# Changing a nanobody against a bacterial Roadblock/LC7 domain-containing protein

Target sequence: MKLHPEAEAFCREKLGGLIDRCEGAYGAILSTIDGNELTAATQRELPTSRIAAMSSSLVALGETMAREARQQACKFVIVENSDGYAVTMRITPRLVLTSFAGKQANLGMLLSSSRATADVIASSVKTS

Starting nanobody (VHH): QVQLVESGGGLVQAGGSLRLSCAASGSTFSFISTGWYRQAPGKERELVAAINFSGIINYADSVKGRFTISRDNAKNTVYLQMNSLKPEDTAVYYCNFKGLYIEGYYLDVEPYWGKGTPVTVSS

Backbone model:
């Protein structure tokens, strides 16, 4: 997997912006739908390559569940944990965004900030 | 189809000013950077000024203090204000916009170039 340095810098800045704008957010990972990490912005030590692989599976299951329940498109997969949240979403046909925040974070703000970041990245990528 | 339309070039006396503009149209995606390059006869194309995705501006040493780059993201337009022009600034000026694209397992940068606008600075 190759990532052009300027493309990496752009994506990393946008991920960093998510963390800066969303109080309590401490990690954001951009990955492929196949589970390969492209880049990440983190304030805590995270196994970002393993999370990228897990995020691919979460998106696939979430999308399958949405179709089976006739709920159309899957917008987010949310994992609410004892000490925080993980949110995963498909942002283009090939790209996935995963974000993490602590328990004290506002989930609505995490969701809206994650969508805003995803939209900026998606709108900058030419689709074929 | 992405189209770049440049304007503002021409003939000007040394010490004068010109303002170049370049509008990008036909894009279904946002650009991550924009800038101006120039090519004088017998020379290679060189960077004049660029603005990246962070808004960080980079100028060639030869134009610092004399040229100012700016942009209007709502219009996908980049400008170059050229003051205190010298005969050495004579060149064809090209605008450049860059976008991201995915090819296979590669996230890459694709440059888009204008056709160029000639600037001649006479003594």
């Amino acid at each position: 997997m190759k990532l052009h340095p300027e493309a990496e810098a752009f994506c990393r800045e946008k991920l960093g912006g998510l963390i800066d704008r969303c109080e309590g957010a401490y990690g954001a990972i951009l990955s492929t739908i196949d589970g390969n990490e492209l880049t990440a912005a983190t304030q805590r030590e995270l196994p970002t390559s393993r999370i990228a692989a897990m995020s691919s599976s979460l998106v696939a299951l979430g999308e399958t569940m949405a179709r089976e329940a006739r709920q159309q498109a899957c917008k987010f997969v949310i994992v609410e944990n004892s000490d925080g949240y993980a949110v995963t979403m498909r942002i283009t046909p090939r790209l996935v965004l995963t974000s993490f925040a602590g328990k004290q974070a506002n989930l609505g703000m995490l969701l809206s900030s994650s969508r805003a970041t995803a939209d900026v990245i998606a709108s900058s990528v030419k689709t074929s | 189809q992405v189209q770049l339309v440049e304007s503002g070039g021409g003939l000007v006396q040394a010490g004068g000013s010109l303002r170049l503009s370049c509008a990008a149209s036909g894009s279904t995606f946002s650009f991550i950077s924009t800038g101006w390059y120039r090519q004088a006869p017998g020379k290679e194309r060189e960077l004049v000024a660029a603005i990246n995705f962070s808004g960080i501006i980079n100028y060639a040493d030869s134009v610092k203090g004399r040229f100012t780059i700016s942009r209007d993201n709502a219009k996908n337009t980049v400008y170059l204000q050229m003051n205190s022009l010298k005969p050495e600034d004579t060149a064809v000026y090209y605008c450049n916009f860059k976008g991201l694209y995915i090819e296979g397992y590669y996230l890459d940068v694709e440059p888009y170039w204008g056709k160029g606008t000639p600037v001649t600075v006479s003594s």

The site on this Roadblock/LC7 protein combined its N-terminal tail (M1 to H4), a helix face (E6 to E13), the region around R94 and L95, and a C-terminal stretch (S123 to T127). The nanobody's CDR1 and CDR2 met the helix, CDR1 also reached the C-terminal stretch, and the long CDR3 touched every part of the site. Numbering runs sequentially along each chain and follows no antibody scheme.

Every structure here was predicted, and every binding outcome was computed from those structures rather than measured. Each variant was compared with the parent sequence, meaning the best design up to that point.

## G99E+V109N+E110L

Against the parent sequence, G99E+V109N+E110L was predicted to make a far poorer binder. In CDR3, G99 had grazed target S124, V109 had rested against H4, E6 and A7, and E110 had formed a salt bridge with K126. The variant could not be docked reliably. Removing a charge pair and making a hydrophobic contact polar were both plausible costs, but their effects could not be separated.

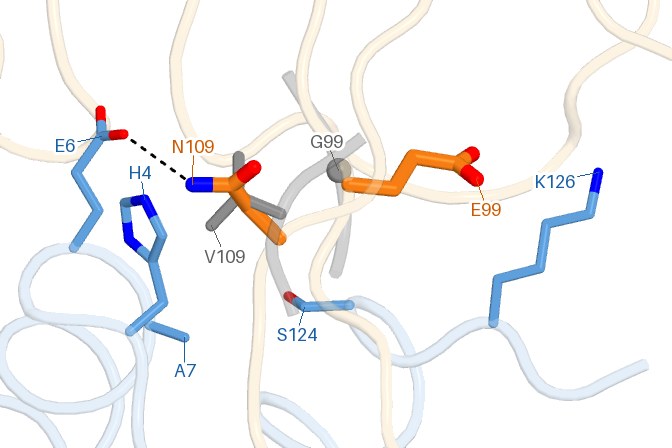
V109N and G99E near target H4, E6, A7, S124 and K126, with old side chains in gray, new ones in orange and target residues in blue. In every panel, a dashed line is a polar contact in that particular model; a bond that most other predictions lack is treated as absent in the text.

## L107E

Predicted affinity for the L107E variant fell steeply. This CDR3 leucine had made backbone hydrogen bonds with target K2 and H4 while its side chain nestled against L3 and A7. With glutamate, no dependable complex emerged. A charge among those nonpolar side chains probably cost too much to bury, even though glutamate could in principle make the same backbone bonds.

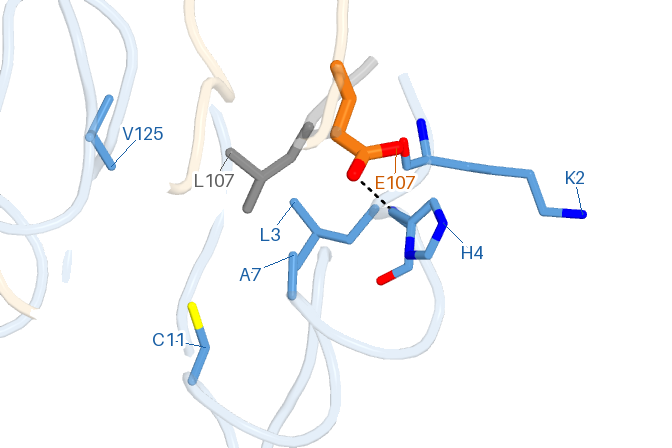
L107E beside target K2, L3, H4 and A7.

## K98R

K98R was favorable for predicted binding to the target. The CDR3 lysine had formed a salt bridge with target E6, and arginine kept that bridge while also lying against the glutamate. Its broad, flat guanidinium group likely fitted the acid more closely. K98R joined the parent sequence.

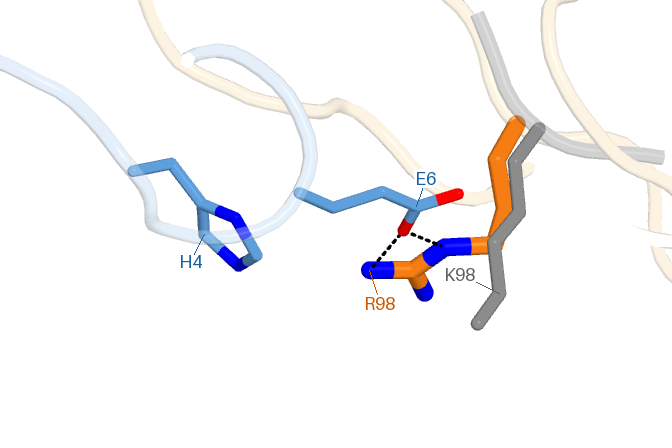
K98R with target H4 and E6.

## S30G+L100I+V109Y

S30G+L100I+V109Y greatly weakened predicted binding, and the model found no convincing placement. Binder S30 had shared a backbone hydrogen bond with target S123. L100 had bridged A7 and F10 on one side and S124 and V125 on the other, with backbone bonds to S124 and K126. A β-branched isoleucine may have disturbed that fit, or tyrosine may have crowded the spot V109 occupied by target H4, E6 and A7.

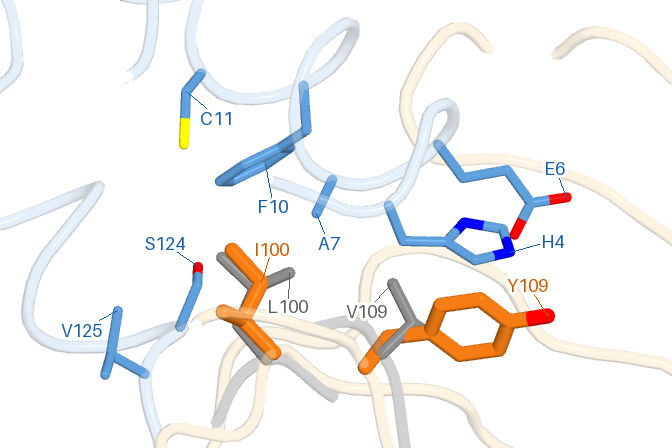
L100I and V109Y among target H4, E6, A7, F10, S124 and V125.

## F29Y+F53Y+I102F

F29Y+F53Y+I102F improved predicted affinity for the target. In CDR1, Y29 extended the old contact with target K126 to S124 and V125. In CDR2, Y53 stayed against A9, F10 and E13 and added a hydrogen bond to the A9 backbone. In CDR3, F102 kept isoleucine's partners, R94, L95 and V125.

Nearby, binder Y105 picked up target T32, I33 and R94, while V109 lost A7. Broader aromatic packing and the extra hydrogen bond plausibly helped, though no single change could claim the gain. All three were carried forward.

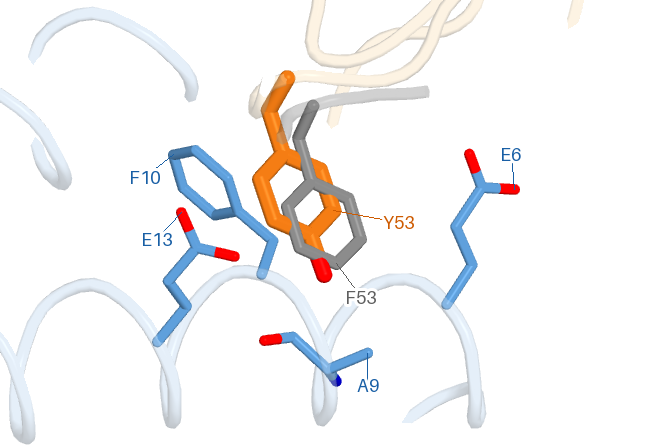
F53Y against target E6, A9, F10 and E13.

## S30G+S33P+Y105E

In the S30G+S33P+Y105E variant, the modelled interaction was much weaker than in the parent sequence, with no trustworthy pose. Proline removed the hydroxyl of binder S33, which had hydrogen-bonded to target E6. Glutamate replaced a ring that had covered target T32, I33, D34 and R94, risking repulsion from D34. Glycine may also have loosened CDR1 at its backbone bond to S123.

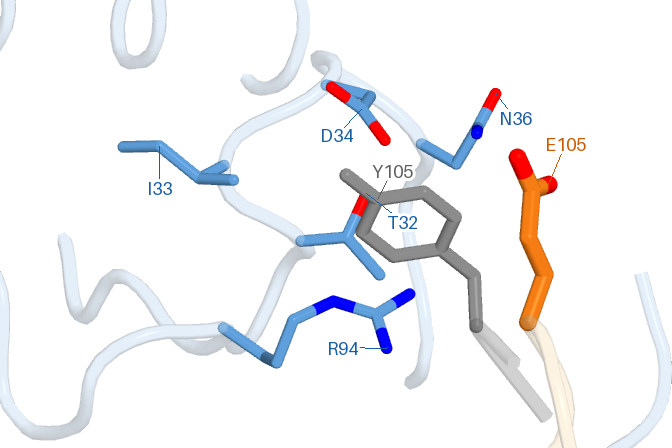
Y105E near target T32, I33, D34 and R94.

## R98I+G104A+Y112E

R98I+G104A+Y112E was predicted to leave the nanobody a much poorer binder. I98 lost the salt bridge and only brushed target E6. A104 kept glycine's backbone bond to R94, and E112 turned a marginal contact with K126 into a salt bridge. Binder F102 also traded target V125 for T32, and Y105 lost T32 and I33. The new charge pair apparently could not offset the losses.

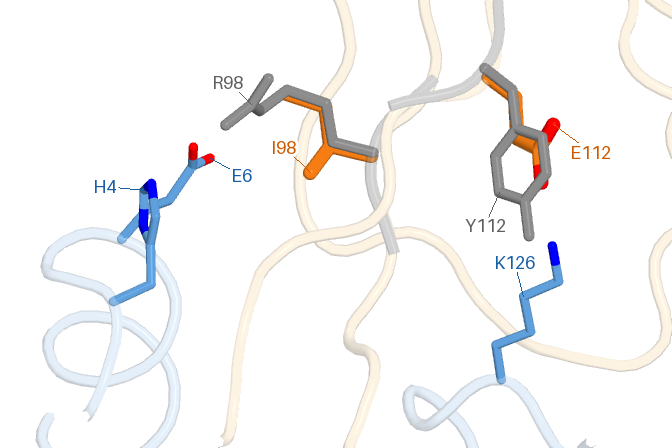
R98I and Y112E with target H4, E6 and K126.

## Y29R+Y53M+F102Y

Predicted affinity went down for Y29R+Y53M+F102Y. R29 retained only target K126, a like-charged neighbor. M53 gave up the A9 backbone bond and shifted toward F10, K14 and V120, while Y102 gained a hydrogen bond to T92 but lost L95. Binder S30 and S54 found new hydrogen bonds, yet Y105 slipped off target T32, I33 and D34. The lost aromatic packing may have outweighed these polar gains.

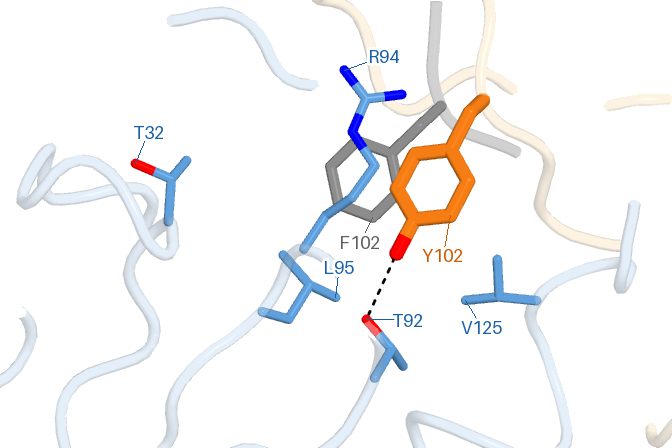
F102Y among target T32, T92, R94, L95 and V125.

## F102Y+G104S+L107T

F102Y+G104S+L107T was strongly unfavorable in the predictions and yielded no reliable complex. Each change added a hydroxyl to CDR3: at the ring facing target R94, L95 and V125, at the glycine bonded to R94, and at the leucine against L3, A7 and V125. Y102 had docked in the previous variant, so suspicion fell more on G104S and L107T.

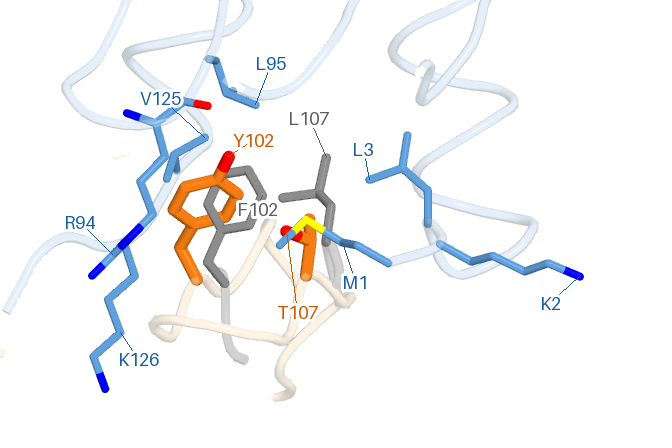
F102Y and L107T near target K2, L3, R94, L95 and V125.

## R98Y

R98Y sharply weakened computed binding. Tyrosine made only glancing contact with target E6, and binder I32 lost its contact with that glutamate too. Binder Y105 gained a hydrogen bond to target D34 but left I33 and R94. As a lone change, R98Y gave good reason to infer that position 98 needed a positive charge opposite E6, which bulk could not replace.

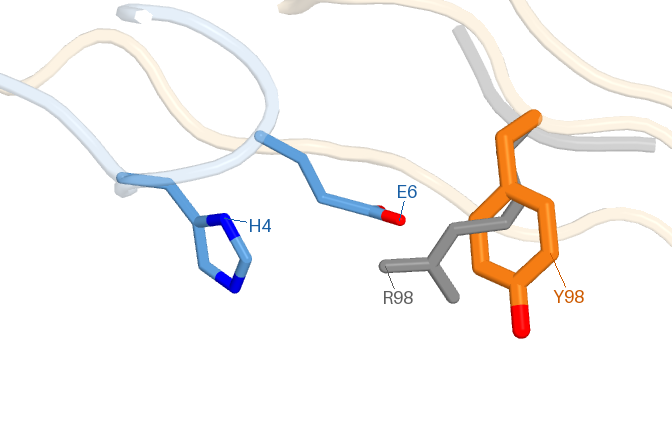
R98Y beside target H4 and E6.

## S54T+Y105F+L107I

S54T+Y105F+L107I greatly reduced predicted affinity, leaving the pose uncertain. The changes looked conservative, but all touched the interface: binder S54 had hydrogen-bonded to target E13, Y105 had lain over T32, I33, D34 and R94, and L107 had gripped the N-terminal tail. The old contacts did not explain so large a drop, though β-branching at 107 may have fitted poorly.

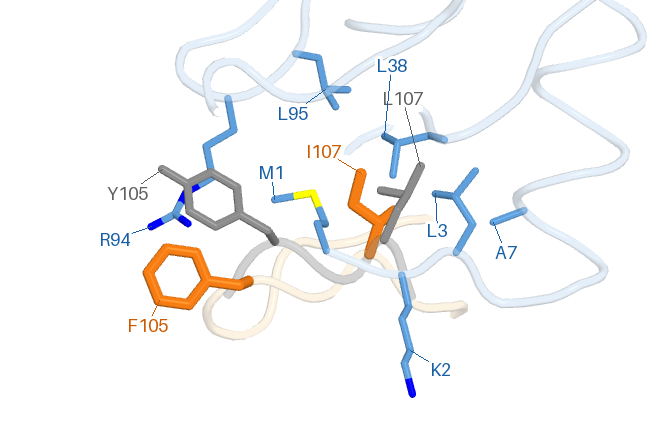
L107I and Y105F near target K2, L3, A7, L38, R94 and L95.

## I32M+Y53M+Y105W

With I32M+Y53M+Y105W, the modelled association was far weaker than the parent's. Binder I32 had touched target E6 and F10, and Y53 had covered A9, F10 and E13, but neither methionine held a consistent contact. W105 moved to M1, R94, L95, V125 and T127, while binder L107 lost L3 and V125. The nanobody seemed to have shifted and let go of much of the helix face.

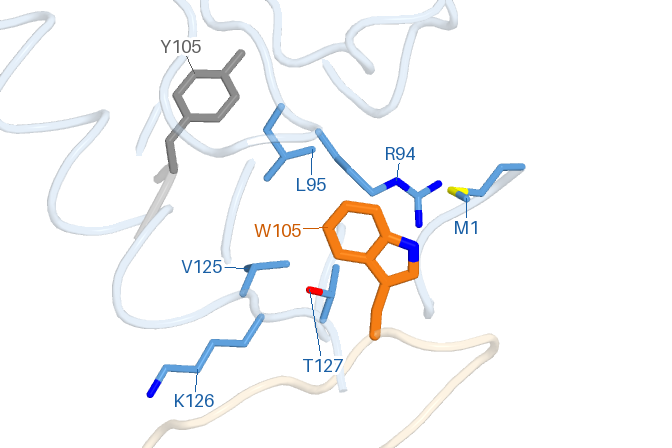
Y105W with target M1, R94, L95, V125 and T127, the old binder laid onto the new pose.

## Y105G

Against the parent sequence, Y105G was predicted to give a poorer binder. Glycine gave up the ring's contacts with target T32, I33, D34 and R94 and merely skimmed K2. Binder G104 lost its bond to R94, Y53 its bond to A9, and F102 its contact with V125. New contacts from F102 to target T32 and V109 to A7 apparently fell short, suggesting that the ring had helped seat the loop in this parent.

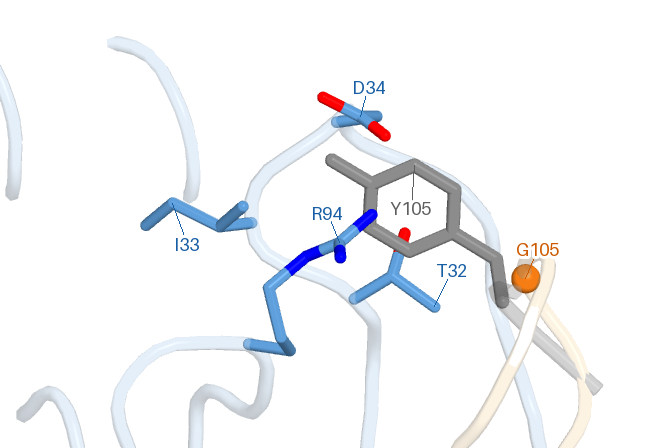
Y105G beside target T32, I33, D34 and R94.

## Y53W+R98Q+Y105R

Predicted affinity for Y53W+R98Q+Y105R dropped heavily, and no credible pose was found. Glutamine removed the charge facing target E6, tryptophan lacked the hydroxyl that Y53 could offer the A9 backbone, and arginine put a positive charge near R94. The first fitted the earlier results at position 98, but any of them could have contributed.

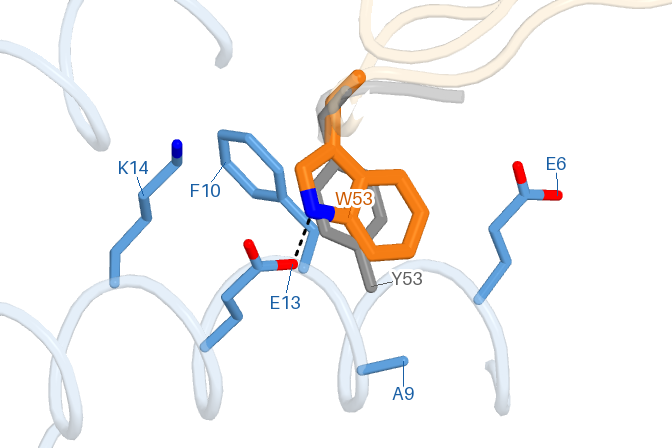
Y53W by target A9, F10, E13 and K14.

## G99L+Y105G+P111G

G99L+Y105G+P111G was favorable for modelled binding. Where G99 had hardly reached target S124, leucine lay against both S124 and K126. G105 again shed the ring's contacts, just brushing K2 and L38, and position 111 had no lasting target contact before or after. Binder Y29 gained hydrogen bonds to target T127, and S30 gained one to S123, although G104 lost R94 and both F102 and L107 lost V125.

Since Y105G alone had lowered predicted affinity, the other two changes together more than compensated. L99 supplied direct packing, while G111 may have let CDR3 settle differently. All three entered the parent sequence.

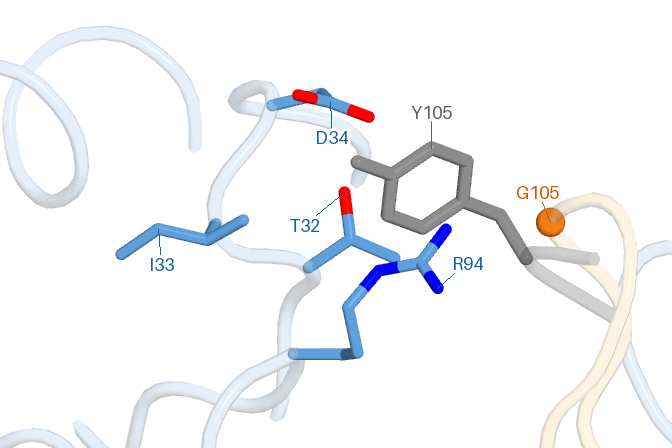
Y105G shown with target T32, I33, D34 and R94.

## Y29F+F102W+Y106F

Y29F+F102W+Y106F weakened predicted binding by a wide margin. F29 touched target V125 and K126 but lost the hydrogen bonds to T127. Y106 had spanned target M1 to H4 and bonded to the H4 backbone, whereas F106 kept only K2. W102 retained T32, R94 and L95, and binder Y53 lost its A9 bond. The missing tyrosine hydroxyls were the likeliest explanation.

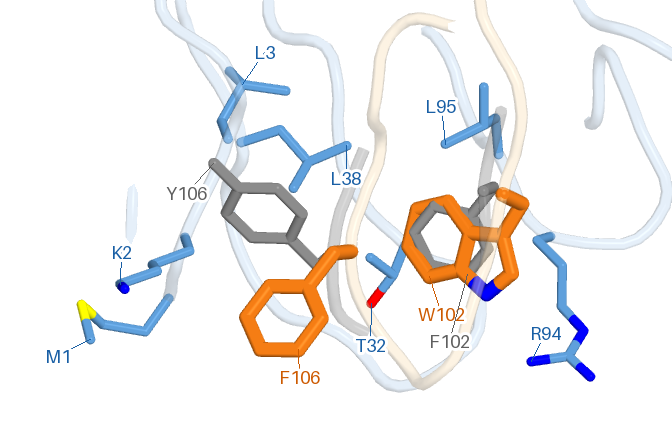
F102W and Y106F near target M1, K2, L3, T32, R94 and L95.

## I32V+Y106M+V109T

I32V+Y106M+V109T lowered predicted affinity substantially. Binder V32 still met target E6 and F10, and T109 exchanged its H4 contact for a hydrogen bond to E6. M106, however, only grazed M1 and K2, and binder Y29 lost K126 and T127. Small gains by binder D108 and Y112 apparently could not replace a looser hold on both ends of the target chain.

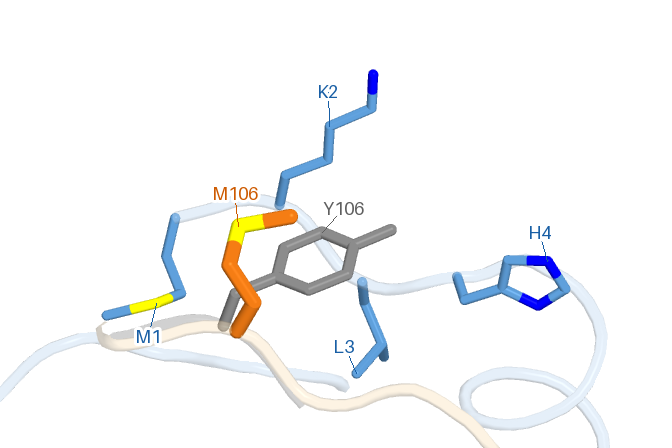
Y106M along target M1, K2, L3 and H4.

## What this target wants from a binder

The best design overall carried F29Y+F53Y+K98R+G99L+I102F+Y105G+P111G. It was predicted to bind far better than the starting nanobody, with a confidently modelled interface.

Final sequence: QVQLVESGGGLVQAGGSLRLSCAASGSTYSFISTGWYRQAPGKERELVAAINYSGIINYADSVKGRFTISRDNAKNTVYLQMNSLKPEDTAVYYCNFRLLYFEGGYLDVEGYWGKGTPVTVSS

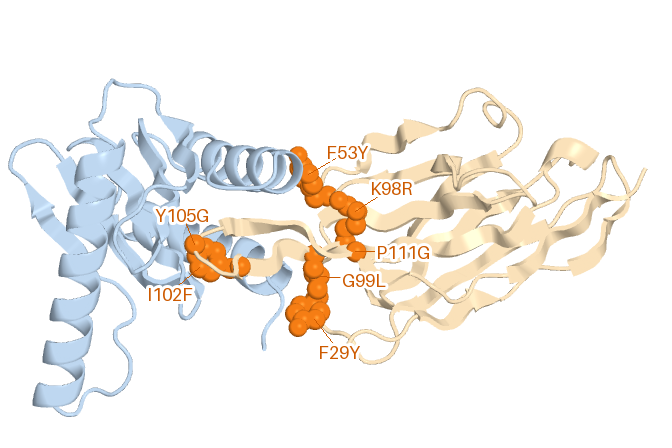
The final complex, with the target in pale blue, the binder in pale orange and side chains that differ from the start as orange spheres.

On the target's helix, the predictions favored a positive charge at binder position 98, preferably arginine, facing E6. Binder I32 and Y53 covered F10, while the small hydroxyl side chains of S33 and S54 bonded to E6 and E13.

Along the target's ends, they favored leucines at binder positions 99, 100 and 107, with L100 and L107 also pairing backbone to backbone. Tyrosines at 29 and 106 combined packing with hydrogen bonds to target T127 and H4. Binder E110 paired with target K126, V109 sat against H4, E6 and A7, and F102 covered T32, R94 and L95. Glycine at 105 was favored only alongside G99L+P111G.

The clearest things to avoid, according to the predictions, were an uncharged residue at 98 and an acid at 107. Variants that replaced Y29, Y53 or Y106, or put β-branched residues at 100 or 107, also fared worse, though always in combination with other changes.